Nanobody designs against a thioredoxin domain-containing protein from Clavulina sp. PMI_390

Target sequence: MSVQVEPIEDFNQYKELVDSGDTIVLAFCIPVTPEASRLLSILTREADRANSHGAEVKLFEVDPFRLKEIADDCNVKRTPAVVAFKDCKESGRVTGFNPQEIEEMMRKLY

Starting nanobody, numbered sequentially along the chain: QVQLVESGGGLVQAGGSLRLSCAASGFTSIYKIVWWYRQAPGKEREWVAAILVAIGKTWYADSVKGRFTISRDNAKNTVYLQMNSLKPEDTAVYYCNVDILGPDNEFANYWGQGTQVTVSA

Predicted starting complex, target first:
């Protein structure tokens, strides 16, 4: 049972997710690109691994062009980027497409 | 073995419609985006449409917006391209494409064999 990637639709949704205390992972990527597809594939695999160990990771994608306010609030200056939140605080980030760093960051969530 | 098979192409008059299918077999759901591309004789392959299969979010090239619709049936592991209001410039071989995550964070890119769409004036 694979973790589903959900789009972030607006800034209020983003703030509610961060403030929820849930474990969430935001993927900032330009949609329809091979890079975005590859990033989401890595993240889904890693989230599935985390959830098999009892974490409750939720995955979201953010189009930083359409949702500039969210990218600014997260200090995402370059894409692709991944930012994780746990307990209402940022728990890690990876800038650029780096599968090994993503694996390391995701392992800290469980 | 991973295979992508396009079908549904054919000859149609301008203004007509066709529905293409991209059926995937031989793998699990480890891809996130399915792309449609097309290539007309003497031209470079161009992107047409894409779908994020898990949630059905779609994107279209400007040249096909409002005329083409991409959709999926995840139970059948199949993606569709509904092409309406077809024009002669839509004549091309249409391909579907995926990237599949393999071991050691390597990706394999798969293309179908293509299906010919011919739109006559």
């Amino acid at each position: 049972m694979s973790v589903q990637v959900e789009p972030i639709e607006d800034f209020n949704q983003y703030k509610e997710l961060v403030d929820s205390g849930d474990t969430i992972v935001l993927a900032f990527c330009i949609p329809v690109t091979p890079e975005a597809s590859r990033l989401l594939s890595i993240l889904t695999r890693e989230a599935d691994r985390a959830n098999s160990h009892g974490a409750e990771v939720k995955l979201f994608e953010v189009d930083p062009f359409r949702l500039k306010e969210i990218a600014d609030d997260c200090n995402v200056k370059r894409t692709p980027a991944v930012v994780a939140f746990k307990d209402c605080k940022e728990s890690g980030r990876v800038t650029g497409f780096n599968p090994q760093e993503i694996e390391e960051m995701m392992r800290k969530l469980y | 073995q991973v295979q992508l098979v396009e079908s549904g192409g054919g000859l149609v008059q301008a203004g007509g419609s066709l529905r293409l299918s991209c059926a995937a077999s031989g793998f699990t759901s480890i891809y996130k985006i399915v792309w449609w591309y097309r290539q007309a004789p003497g031209k470079e392959r161009e992107w047409v449409a894409a779908i994020l299969v898990a949630i059905g979010k779609t994107w279209y090239a400007d040249s096909v917006k409002g005329r083409f619709t991409i959709s999926r049936d995840n139970a059948k592991n199949t993606v569709y391209l509904q092409m309406n209001s077809l024009k002669p410039e839509d004549t091309a071989v249409y391909y579907c494409n995926v990237d599949i995550l393999g071991p050691d964070n390597e990706f394999a890119n798969y293309w179908g064999q293509g299906t010919q769409v011919t739109v006559s004036a």

All structures and binding outcomes here are computed predictions, not measurements.

Is the F107→W version a better binder than the parent sequence, the best design so far? Prediction: No, it is a poorer binder. In CDR3, F107 rests against the target's helical R38, S41 and I42. With tryptophan no reliable pose emerges, perhaps because the larger ring does not fit. The parent stays, as it does whenever a design fails to improve on it.

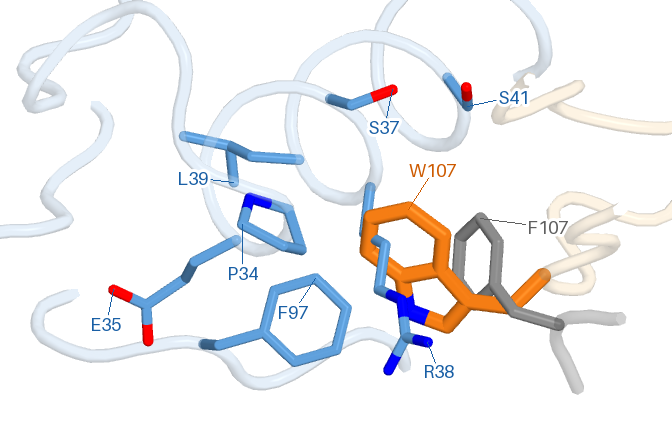
F107→W near target R38, S41 and F97, with the old side chain gray, the new one orange and target residues blue. Only one of the repeated predictions is pictured each time, with dashes for its possible hydrogen bonds; the text counts only contacts that most of the models share.

Hypothetically, would Y31→F, D99→G, N105→Y and F107→V together make binding worse or better? Prediction: Worse. Y31 in CDR1 has no steady contact, but in CDR3, D99 forms a salt bridge with target R38, and N105 hydrogen-bonds to target R45 and E103. Both are replaced along with the F107 ring, so the uncertain pose cannot be blamed on one replacement.

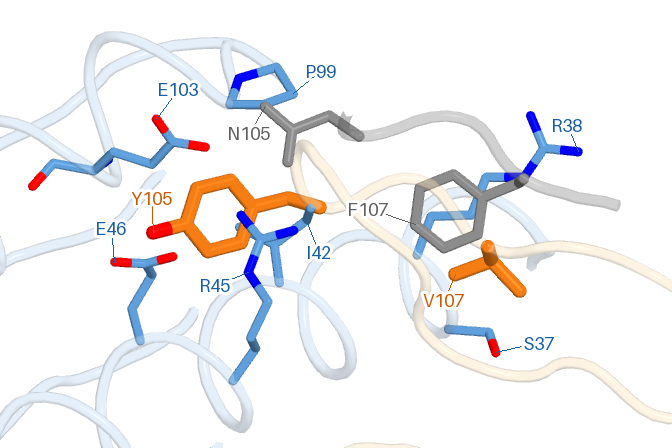
N105→Y and F107→V near target R38, I42, R45 and E103.

How would F107→L change engagement with the target? Prediction: It weakens engagement, and the binder's placement is unresolved. Leucine is hydrophobic but smaller and not flat. Taken with tryptophan, this suggests that the surface around target R38 and I42 suits phenylalanine's particular shape.

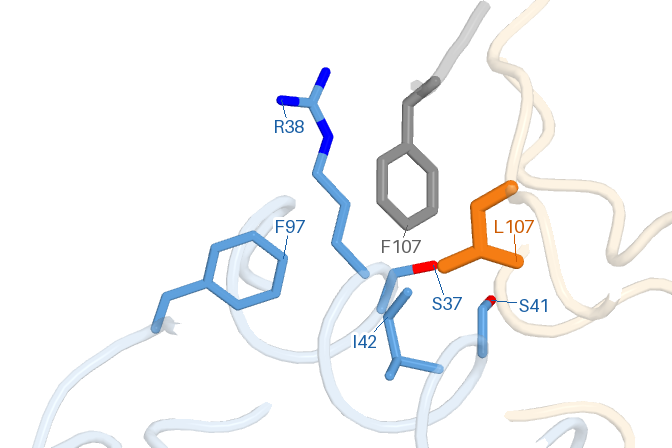
F107→L near target R38, S41 and I42.

Does D99→S give a better binder than the parent sequence? Prediction: No, a poorer one, with no dependable pose. Serine is polar but neutral, so the likely cost is the salt bridge to target R38.

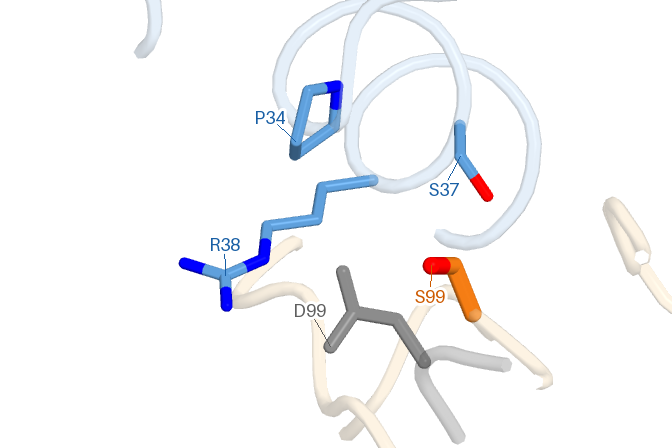
D99→S near target P34, S37 and R38.

Would L101→G make binding worse or better? Prediction: Worse. L101 in CDR3 lies against S41, I42 and R45 on the target helix. Glycine removes that nonpolar cover and may loosen the loop, which could explain why no pose settles.

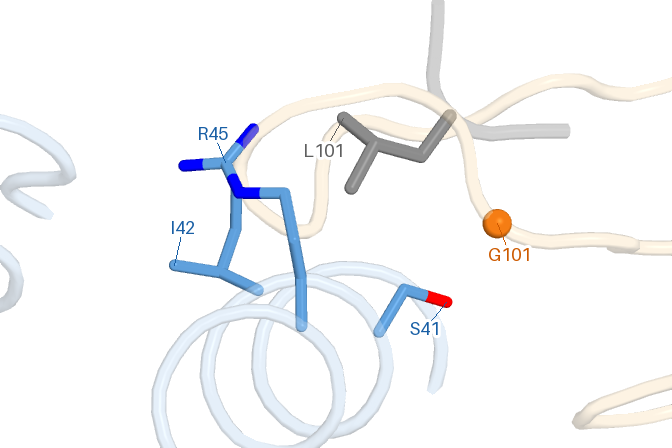
L101→G near target S41, I42 and R45.

How would L101→K affect engagement? Prediction: It weakens engagement, again leaving the pose uncertain. Lysine has length, but would bring a positive charge near target R45. Both replacements point to a need for nonpolar bulk here.

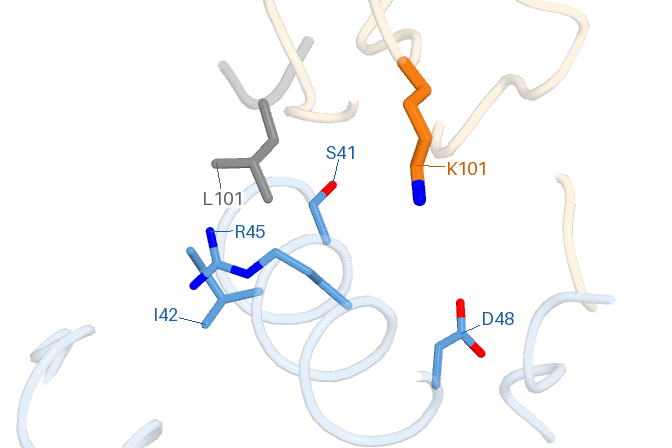
L101→K near target I42, R45 and D48.

Is the N105→Q version a better binder than the parent sequence? Prediction: No, it is poorer and cannot be placed reliably. N105 touches target I42 and P99 while bonding to R45 and E103. Glutamine keeps the amide, but its extra carbon may put those hydrogen bonds out of register.

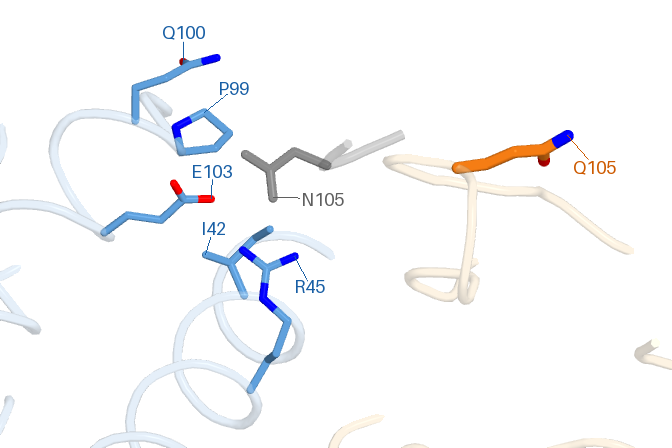
N105→Q near target R45, P99 and E103.

Hypothetically, would K32→E, A50→D, D99→T and N105→D make binding worse or better? Prediction: Worse, with no clear pose. In the parent, K32 in CDR1 touches target L40, S41 and T44, and A50 in CDR2 touches target V32. The design puts acids at those positions and near target E103, and gives up the R38 salt bridge. Any of these could contribute.

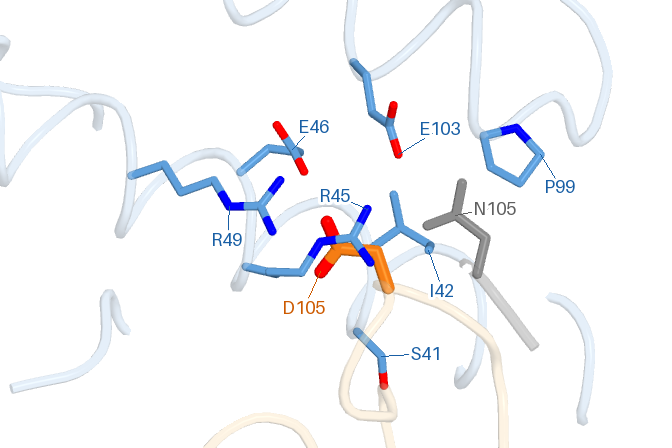
N105→D near target R45, P99 and E103.

How would D99→W change engagement? Prediction: It weakens engagement, and no trustworthy pose remains. An aromatic ring can stack on arginine, but here that apparently does not replace the charge pairing with target R38.

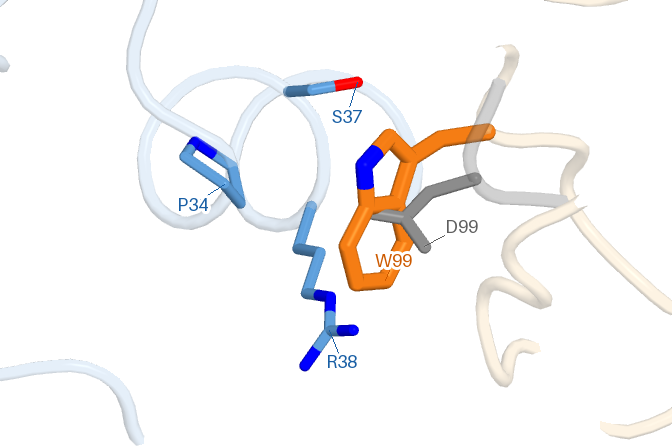
D99→W near target P34, S37 and R38.

Does D99→Y make a better binder than the parent sequence? Prediction: No, a poorer one, also without a settled pose. Tyrosine offers target R38 a ring and a hydroxyl but no charge. Small and large neutral residues both fall short, suggesting that the carboxylate matters.

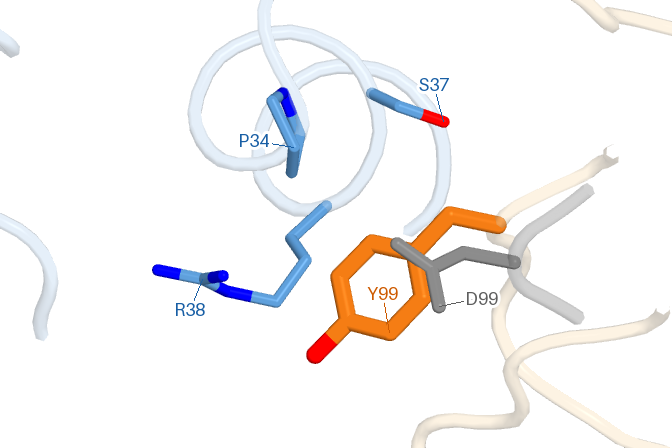
D99→Y near target P34, S37 and R38.

Would P103→D make binding worse or better? Prediction: Much better. Neither residue at this CDR3 position touches the target steadily, so direct contacts do not explain the gain; removing proline may let the loop settle differently. Elsewhere, binder Y31 gains contact with target L40 and S41, F107 reaches target F97, and K32 loses its contacts. This design becomes the parent sequence.

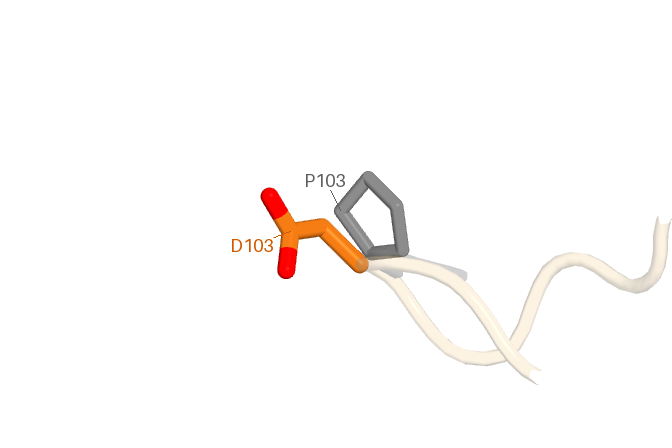
P103→D, with no target residue near enough to draw.

How would Y31→V change engagement? Prediction: It greatly weakens engagement. Y31 now lies across target V5, S37, L40, S41 and T44. Valine is probably too short to span that surface, and the pose becomes indeterminate.

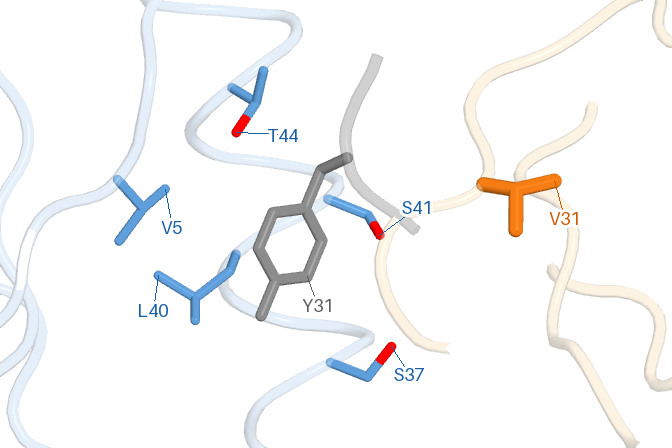
Y31→V near target V5, L40, S41 and T44.

Is the K57→R version a better binder than the parent sequence? Prediction: Yes, it is the better binder. K57 in CDR2 only grazes target P7, whereas arginine rests against it and forms a salt bridge with E61 on a target strand, plausibly the source of the gain. Binder W35 also picks up target V32, while F107 loses target F97. R57 is carried forward.

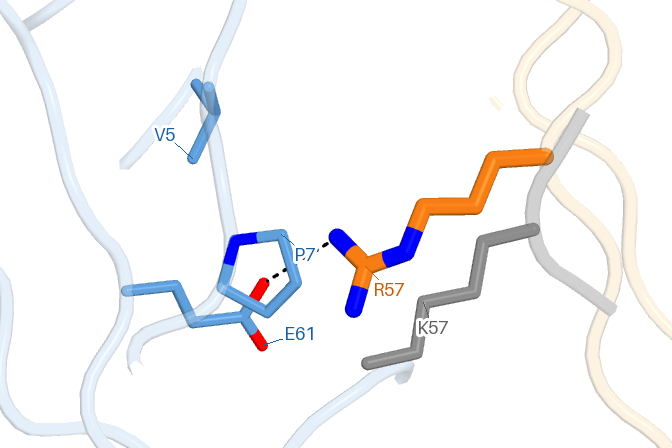
K57→R near target V5, P7 and E61.

Hypothetically, would R57→Y make binding worse or better? Prediction: Much worse, with no reliable placement. Tyrosine cannot form the salt bridge to target E61, which suggests that this position needs a positive charge.

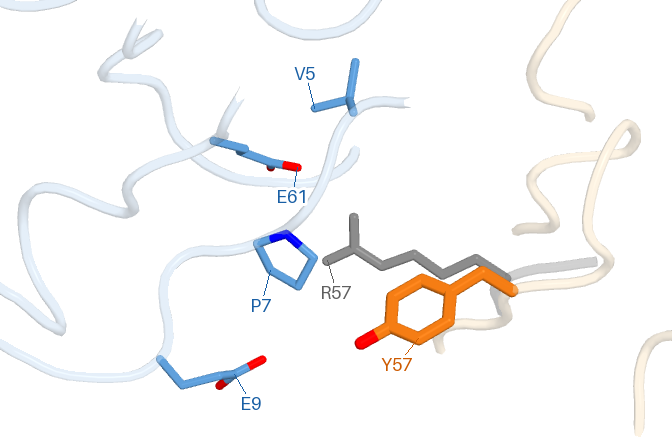
R57→Y near target P7, E9 and E61.

How would Y31→I affect engagement? Prediction: It greatly weakens engagement and leaves the pose unresolved. In this parent, Y31 touches target V5, L40 and S41, with a backbone hydrogen bond to S41. Isoleucine fares as valine does, so a branched hydrophobic side chain seems no substitute for the long aromatic one.

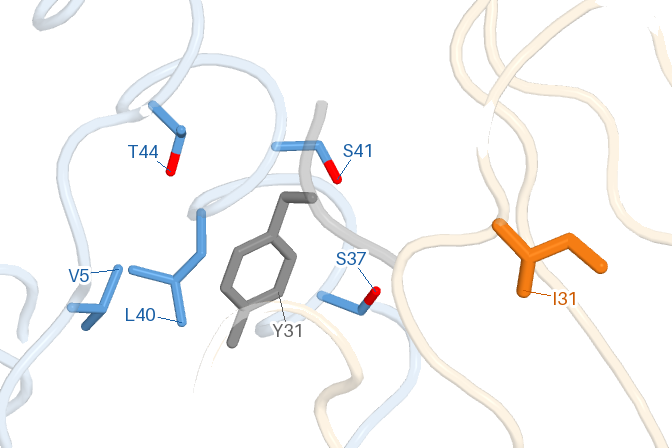
Y31→I near target V5, L40 and S41.

Do I33→T, R57→K, I100→N and A108→T together give a better binder than the parent sequence? Prediction: Yes, a better one, in a shifted pose. In CDR1, I33 only brushes target S37, while threonine sits against it and forms a hydrogen bond. The restored K57 keeps the E61 salt bridge and touches target L40 instead of P7. CDR3 positions 100 and 108 make no steady contact before or after. Binder Y31 leaves target V5, takes over T44 and R45 from binder I30, and hydrogen-bonds to target D48. No single replacement can be credited, and all four are carried forward.

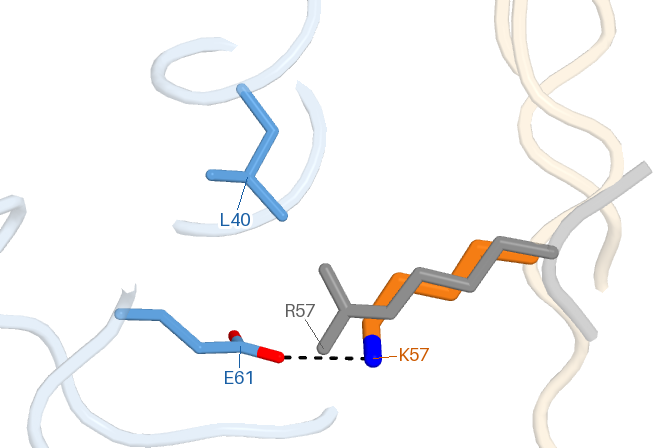
R57→K near target L40 and E61, with the earlier binder overlaid on the new pose.

Would A54→Q, W59→L, D99→Q and F107→Q make binding worse or better? Prediction: Much worse, without a credible pose. In CDR2, A54 has only glancing contact with target S2 and T44, but W59 covers target V32 and S37. Losing that ring, the F107 ring and the D99 charge probably removes several supports at once, though their shares cannot be separated.

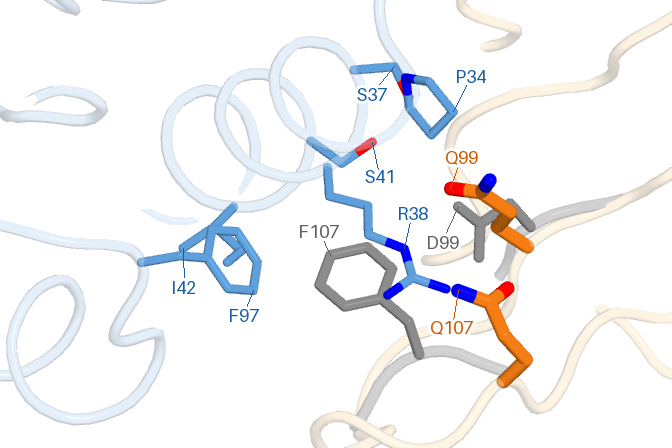
F107→Q and D99→Q near target R38, I42 and F97.

The best design overall carries I33→T, I100→N, P103→D and A108→T, with position 57 back at lysine. It has a confidently modelled interface and is predicted to bind far better than the start.

Final sequence: QVQLVESGGGLVQAGGSLRLSCAASGFTSIYKTVWWYRQAPGKEREWVAAILVAIGKTWYADSVKGRFTISRDNAKNTVYLQMNSLKPEDTAVYYCNVDNLGDDNEFTNYWGQGTQVTVSA

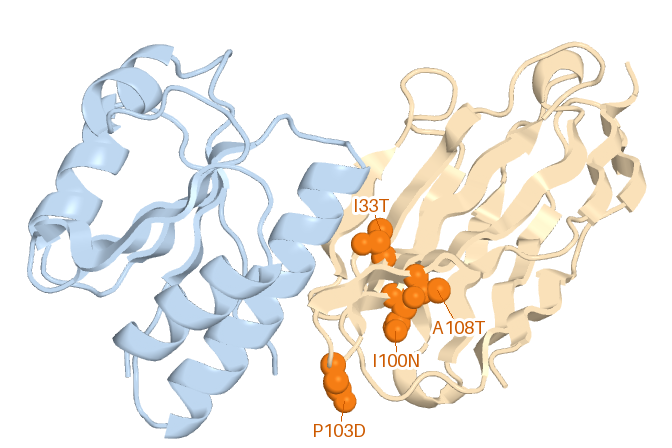
The final complex, with the target pale blue, the binder pale orange and side chains that differ from the start as orange spheres.

The predictions favor a binder that covers the target helix from S37 to D48. In CDR3, that means aspartate at 99 for target R38, leucine at 101 against target S41, I42 and R45, a short amide at 105 bonding to target R45, Q100 and E103, and phenylalanine at 107 against target R38, I42 and F97. The non-contacting binder position 103 does much better with aspartate than proline.

Elsewhere, they favor tyrosine at 31, reaching target D48, and lysine or arginine at 57, paired with target E61. Binder T33 bonds to target S37, and W35, W47 and W59 cover target residues V32 to P34, though none of these is tested alone. The changes to avoid are neutralizing 99 or 57, resizing the ring at 107, lengthening 105, putting glycine or lysine at 101, and trading Y31 for a branched aliphatic residue.